The target was a HigA family addiction module antitoxin from Cytophagales, possibly a single domain of the full protein. Its site was a mostly helical surface, with hydrophobic side chains lying beside polar ones and stretches of loop.

Target sequence: MTVSEVATGLGMTRKTLSAIINGKQSVTPEMAICLGAAFANTTPEFWLTVQENYDLAQARRNVDVSTIKVFWSPIGLSSQHTI

Starting minibinder, 94 residues: SSEDLSEEEKKRKEKIAKRLAKKALKNAKKEKGISKKALDKAYNKVMSAFRKSYSAEAFLNGLRSVLVSFFPDSPEIRQHIYSRANIAANIELN

Predicted structure:
Amino acid sequence: MTVSEVATGLGMTRKTLSAIINGKQSVTPEMAICLGAAFANTTPEFWLTVQENYDLAQARRNVDVSTIKVFWSPIGLSSQHTI
Amino acid sequence: SSEDLSEEEKKRKEKIAKRLAKKALKNAKKEKGISKKALDKAYNKVMSAFRKSYSAEAFLNGLRSVLVSFFPDSPEIRQHIYSRANIAANIELN
């Protein structure tokens, strides 16, 4: 198959699929749903997690938190706690 | 299948695999300074792995090994590059 044929099957342009493949464009939630449907044994959550982990790693290279003051701890809000 | 590929089919897949390997390694170079010598060695490793069966699976196994070598402590970088290469390989090398 060609990239163009697969892009049509995913409901996106060849330019968009090519940009994702080449790392020039991020995977959005809409794209992650399409990729999860098209690639057996993958899920939208998988594609979003790959994107999130990479984005966070890149952001940590550019963000300095050493001068950010801790003001307070929100009641009931943490990565381990949901309402 | 396990059927032998024609020499024409091997040549066609060879061209595709070369392009995909160069693209994946270009993406790796964007993440850190990698010498031309190290990139050339990695390219040869990916192509050697690919030629074991002329398949997307063989290509991706070789690429995974190279990515672990370049980014031993950065699974997020490895998975970013690998997942995109996986899309391309499944489209063009299957």

All structures and outcomes here were computed, and no affinity was measured.

The binder began by presenting mainly its fourth helix. Its I87 lay against target I21, F39 and W47, its I91 against T2, V3 and V6, and its R84 hydrogen-bonded to Q51 and the backbone of I20. From the first helix, binder E31 reached target Y54. Each round modified the working design, the best one so far.

## Round 1: Two phenylalanines

I87→F/I91→F lowered predicted affinity sharply. Both isoleucines had rested on hydrophobic target residues, and the variant could no longer be placed reliably. The rings may have been too bulky, though either could have been responsible.

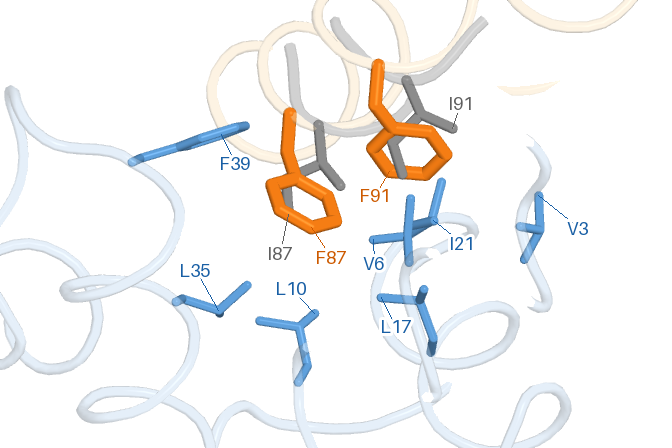
I87→F/I91→F near target V3, V6, I21 and F39, with old side chains gray, new ones orange and target residues blue. Throughout, dashed lines are the polar contacts of just the one model drawn; a bond that most other predictions lack is treated as absent in the text.

## Round 2: Positions 80 and 88

H80→Y/A88→G scored above the start and became the working design. Histidine had touched target Y54, while the longer tyrosine covered both Y54 and V50. Position 88 only grazed target I21, before and after. Binder N27 and E31 also gained hydrogen bonds, to the N22 backbone and Q58. The wider aromatic contact was a plausible cause, but the replacements were not tested separately.

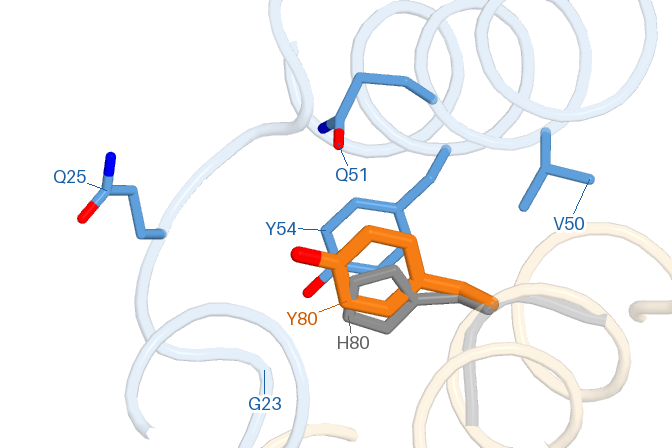
H80→Y with target G23, V50 and Y54.

## Round 3: A ring at 83

S83→Y left predicted affinity about level and was not kept. Serine had contacted target W47, and tyrosine added F46. Meanwhile binder Q79 lost F46 and E31 lost its bond to Q58, so gains and losses may have cancelled.

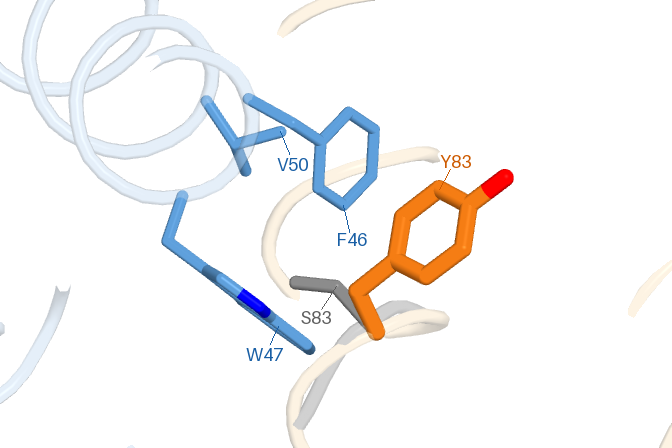
S83→Y with target F46, W47 and V50.

## Round 4: Methionine at 91

With I91→M, the modelled interaction got much weaker. Methionine still reached target V3 and V6 but lost T2, and binder N27 lost its backbone hydrogen bond. A flexible, unbranched chain probably filled this spot less snugly than isoleucine.

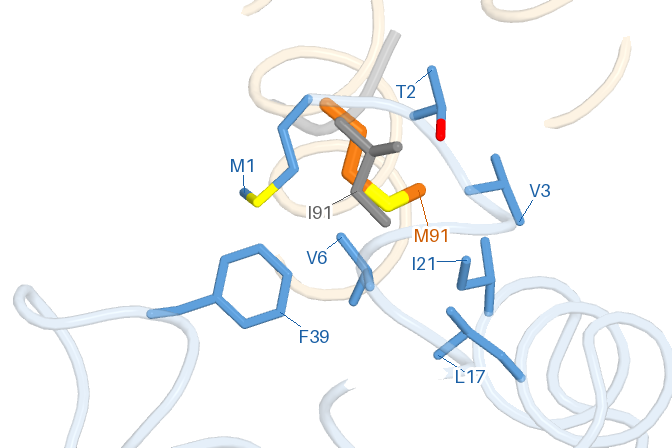
I91→M with target T2, V3 and V6.

## Round 5: Glutamine at 91

I91→Q scored far below the working design. No dependable binding arrangement emerged. An amide needs hydrogen-bond partners, which the target valines that had flanked isoleucine were unlikely to supply.

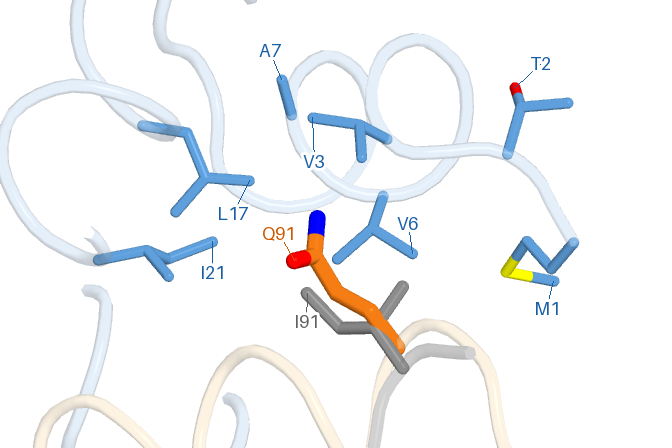
I91→Q with target T2, V3 and V6.

## Round 6: The first helix

L20→T/K23→N raised predicted affinity, and both were carried forward. Position 20 had no consistent target contact in either form. Binder K23 had touched target N22 while sitting close to the positive K24, and asparagine kept the contact without the charge. Relief of repulsion may have helped, although the contribution of T20 remained unknown.

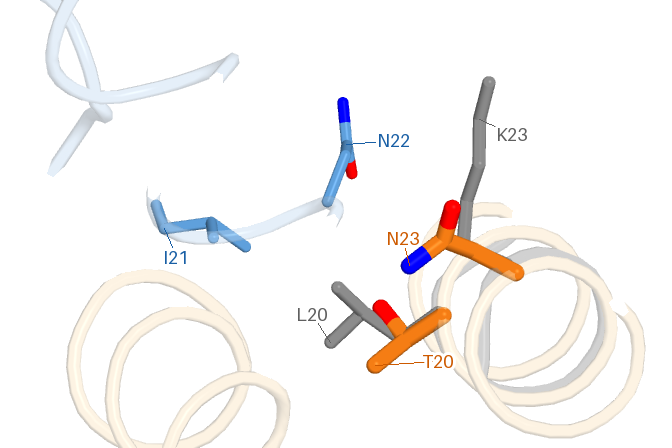
L20→T/K23→N with target I21 and N22.

## Round 7: Leucine at 87

I87→L strengthened the modelled interaction and joined the working design. Both isomers contacted target I21, L35, F39 and W47, while binder Y80 now also reached G23. Leucine branches farther from the backbone and favors helices more, so it may have fitted the same pocket more comfortably. In this model, binder N23 also hydrogen-bonded to target N22.

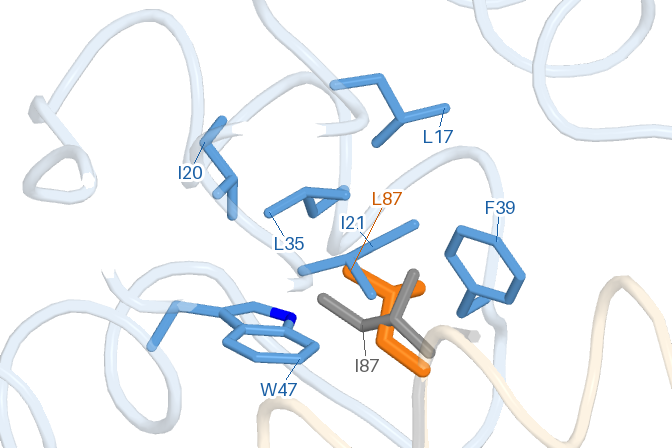
I87→L with target I21, L35, F39 and W47.

## Round 8: Positions 76 and 87

Predicted affinity was far lower after E76→R/L87→Q. The binder settled in a different orientation. Position 76 left target N53 and A57 for M1, V3, I21 and F39, while Q87 left the hydrophobic pocket and hydrogen-bonded to Y54. These new contacts belonged to a rearranged complex, and the charge reversal, the polar residue at 87 or both could have caused the shift.

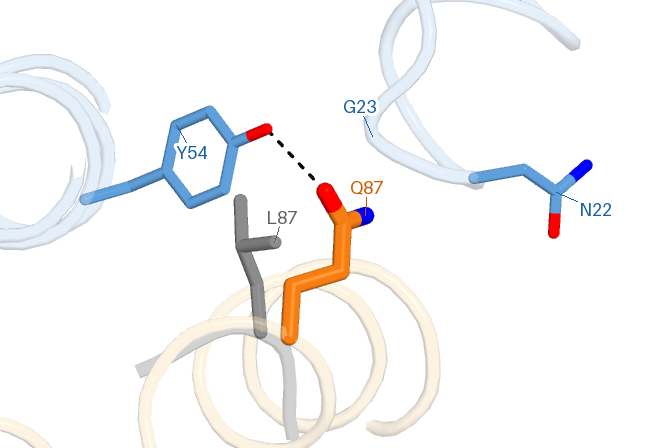
L87→Q with target N22, G23 and Y54, the old binder laid onto the new pose.

## Round 9: Two valines

L87→V/E92→V scored below the working design. V87 retained target I21, F39 and W47 but fell short of L35, and V92 only brushed M1 and V3, where glutamate had rested on V3. An underfilled pocket was one possible explanation, and the looser contact at 92 another.

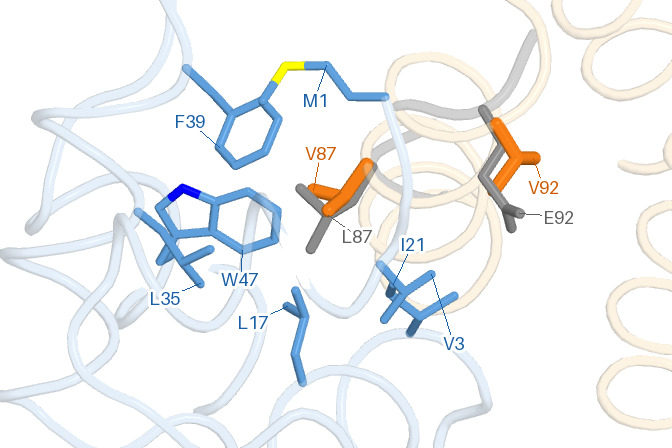
L87→V/E92→V with target V3, I21, L35 and W47.

## Round 10: Positions 23 and 76

The modelled interaction weakened greatly with N23→D/E76→M. Aspartate stayed against target N22 but lost the hydrogen bond, perhaps because its carboxylate could not donate one. Methionine kept target N53 and lost A57. How the cost divided between them was unclear.

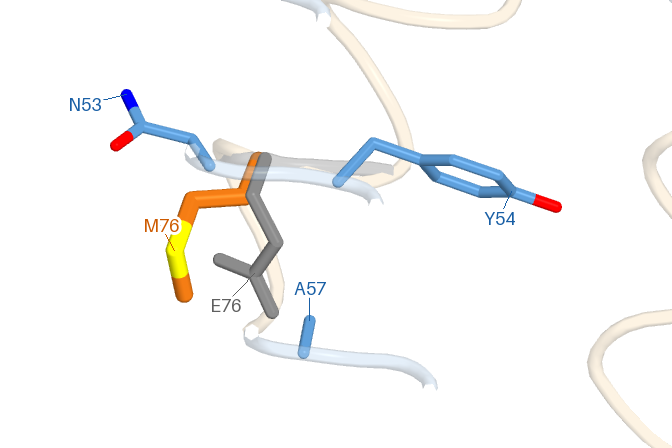
E76→M with target N53, Y54 and A57.

## Round 11: Lysine at 83

S83→K brought predicted affinity down steeply. Lysine touched target F46 and W47, just as serine now did, and binder Y80 lost G23. The contacts explained little of so large a drop. Since neutral tyrosine had been tolerated, a charge beside this aromatic surface seemed a likelier problem than size.

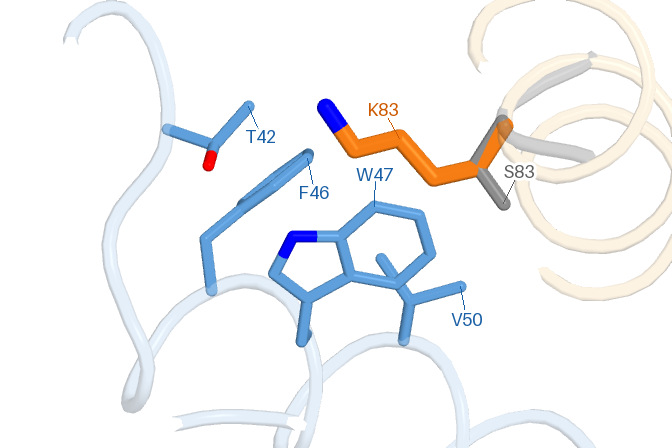
S83→K with target F46, W47 and V50.

## Round 12: Positions 77 and 87

I77→M/L87→Q scored far below the working design. The model found no convincing placement for it. Binder I77 had made no lasting target contact, whereas L87 had occupied the hydrophobic pocket. Together with round 8, this cast suspicion on glutamine at 87, though it was never tested alone.

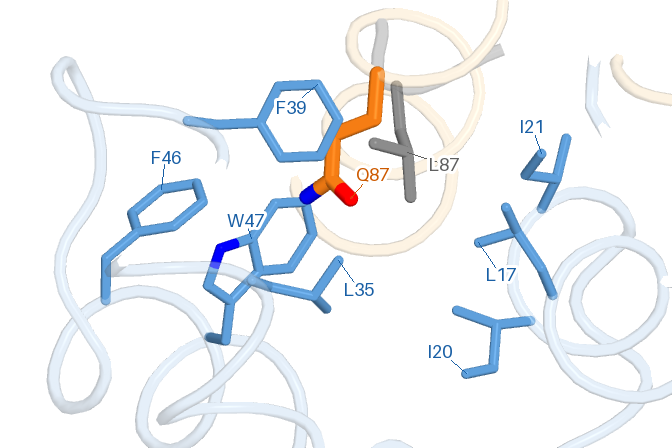
L87→Q with target I21, L35, F39 and W47, the variant laid onto the earlier design's pose.

## Round 13: Glutamate at 79

Q79→E left the modelled interaction essentially unchanged, so glutamine stayed. It had leaned on target V50, which glutamate scarcely reached. That contact apparently contributed little.

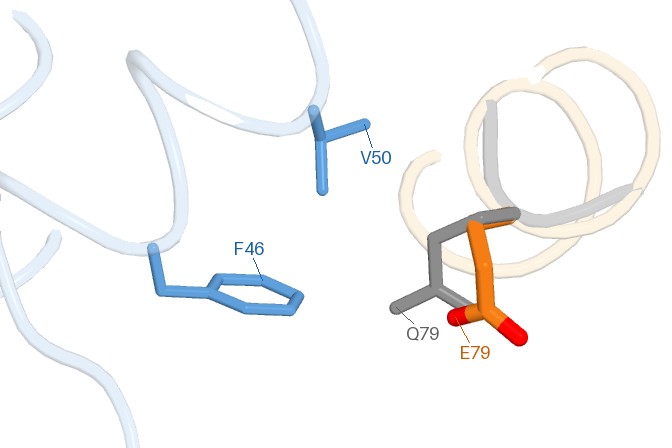
Q79→E with target F46 and V50.

## Round 14: Positions 23 and 84

With N23→K/R84→D, predicted affinity was much lower. The binder's position became uncertain. R84 had lain along target I20 and I21, hydrogen-bonding to the I20 backbone and Q51, and a short, negative aspartate could hardly reproduce that. Lysine at 23 had been compatible with a defined complex earlier, which pointed toward 84 without proving it.

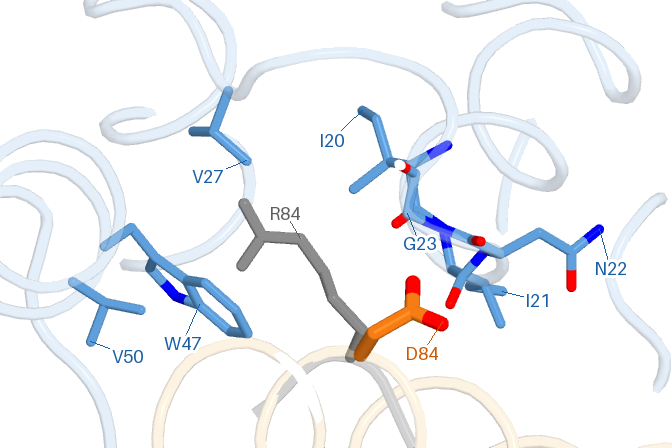
R84→D with target I20, I21 and W47, the variant laid onto the earlier design's pose.

## Round 15: Two original residues

N23→K/L87→I scored below the working design. Lysine touched target N22 without asparagine's hydrogen bond. Isoleucine met the same pocket residues as leucine, but binder S83 lost F46 and I91 lost F39. The result agreed with rounds 6 and 7 without separating the two effects.

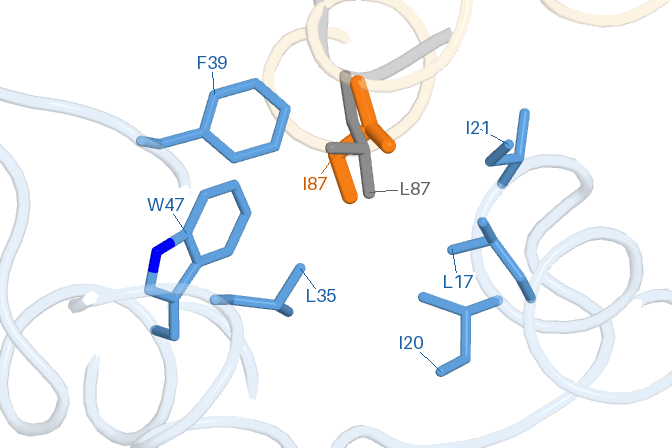
L87→I with target I21, L35, F39 and W47.

## Round 16: Phenylalanine at 87

L87→F made the modelled interaction far weaker. The ring kept all of leucine's partners and added target L17, yet binder N23 lost its bond to N22 and Y80 lost G23. An oversized side chain may have nudged the binder out of position. Touching more of the target did not mean fitting it better.

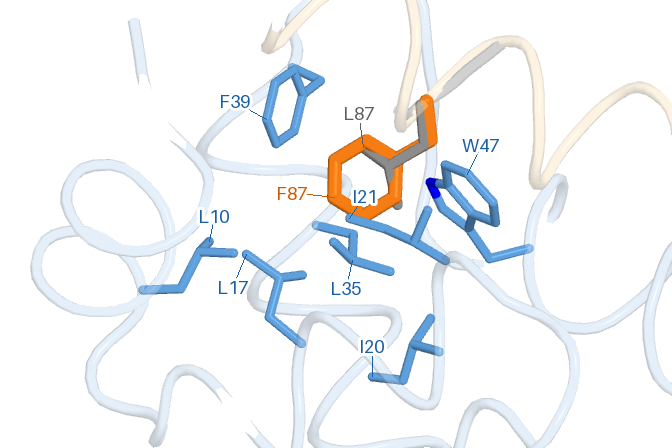
L87→F with target L17, I21, L35, F39 and W47.

## Round 17: Histidine and aspartate

Predicted affinity fell with N23→H/E76→D. Histidine contacted target N22 but made no hydrogen bond, and the shorter aspartate reached N53 but not A57. The same contacts had vanished in round 10, again with both positions changed together.

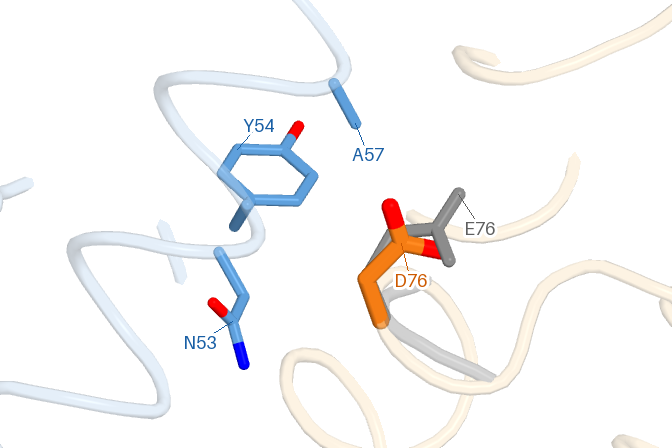
E76→D with target N53, Y54 and A57.

## Round 18: Serine at 88

G88→S scored below the working design. Both residues made only glancing contact with target I21, so the contacts did not account for the difference.

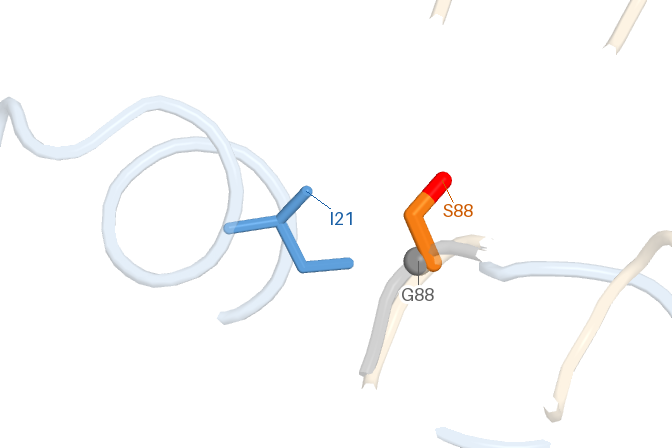
G88→S with target I21.

## The final design and the target's preferences

The best design overall came from round 7. It carried L20→T/K23→N/H80→Y/I87→L/A88→G, with a confidently modelled interface and predicted affinity far higher than at the start.

Final sequence: SSEDLSEEEKKRKEKIAKRTAKNALKNAKKEKGISKKALDKAYNKVMSAFRKSYSAEAFLNGLRSVLVSFFPDSPEIRQYIYSRANLGANIELN

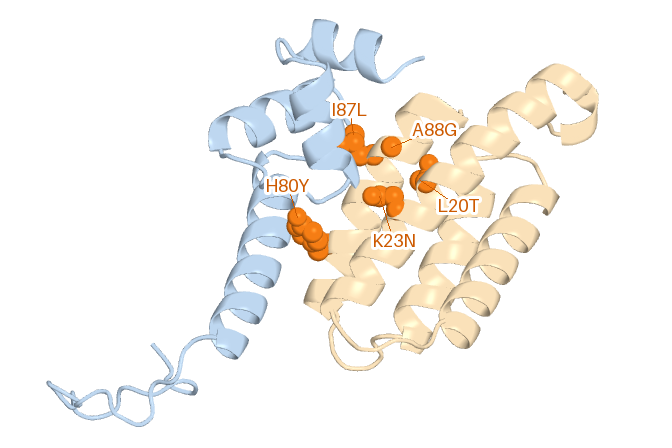
The final complex, target pale blue and binder pale orange, with side chains that differ from the start as orange spheres.

The predictions favored medium-sized aliphatic side chains at the binder's core positions: leucine at 87, against target I21, L35, F39 and W47, and isoleucine at 91, against T2, V3, V6 and F39. Phenylalanine at 87 and methionine or glutamine at 91 were each very costly alone, and every variant with valine or glutamine at 87 also scored lower.

Around that core, the favored design had tyrosine at 80 over target V50 and Y54, arginine at 84 bonding to I20 and Q51, asparagine at 23 bonding to N22, and glutamate at 76 reaching N53 and A57. Those preferences rested on paired replacements and were less certain. Binder N27 and E31, never varied, added bonds to target N22, Y54 and R61. Position 79 tolerated glutamate, and 83 accepted serine or tyrosine. Beyond disturbing the core, the predictions argued for avoiding lysine at 83, serine at 88 and probably aspartate at 84.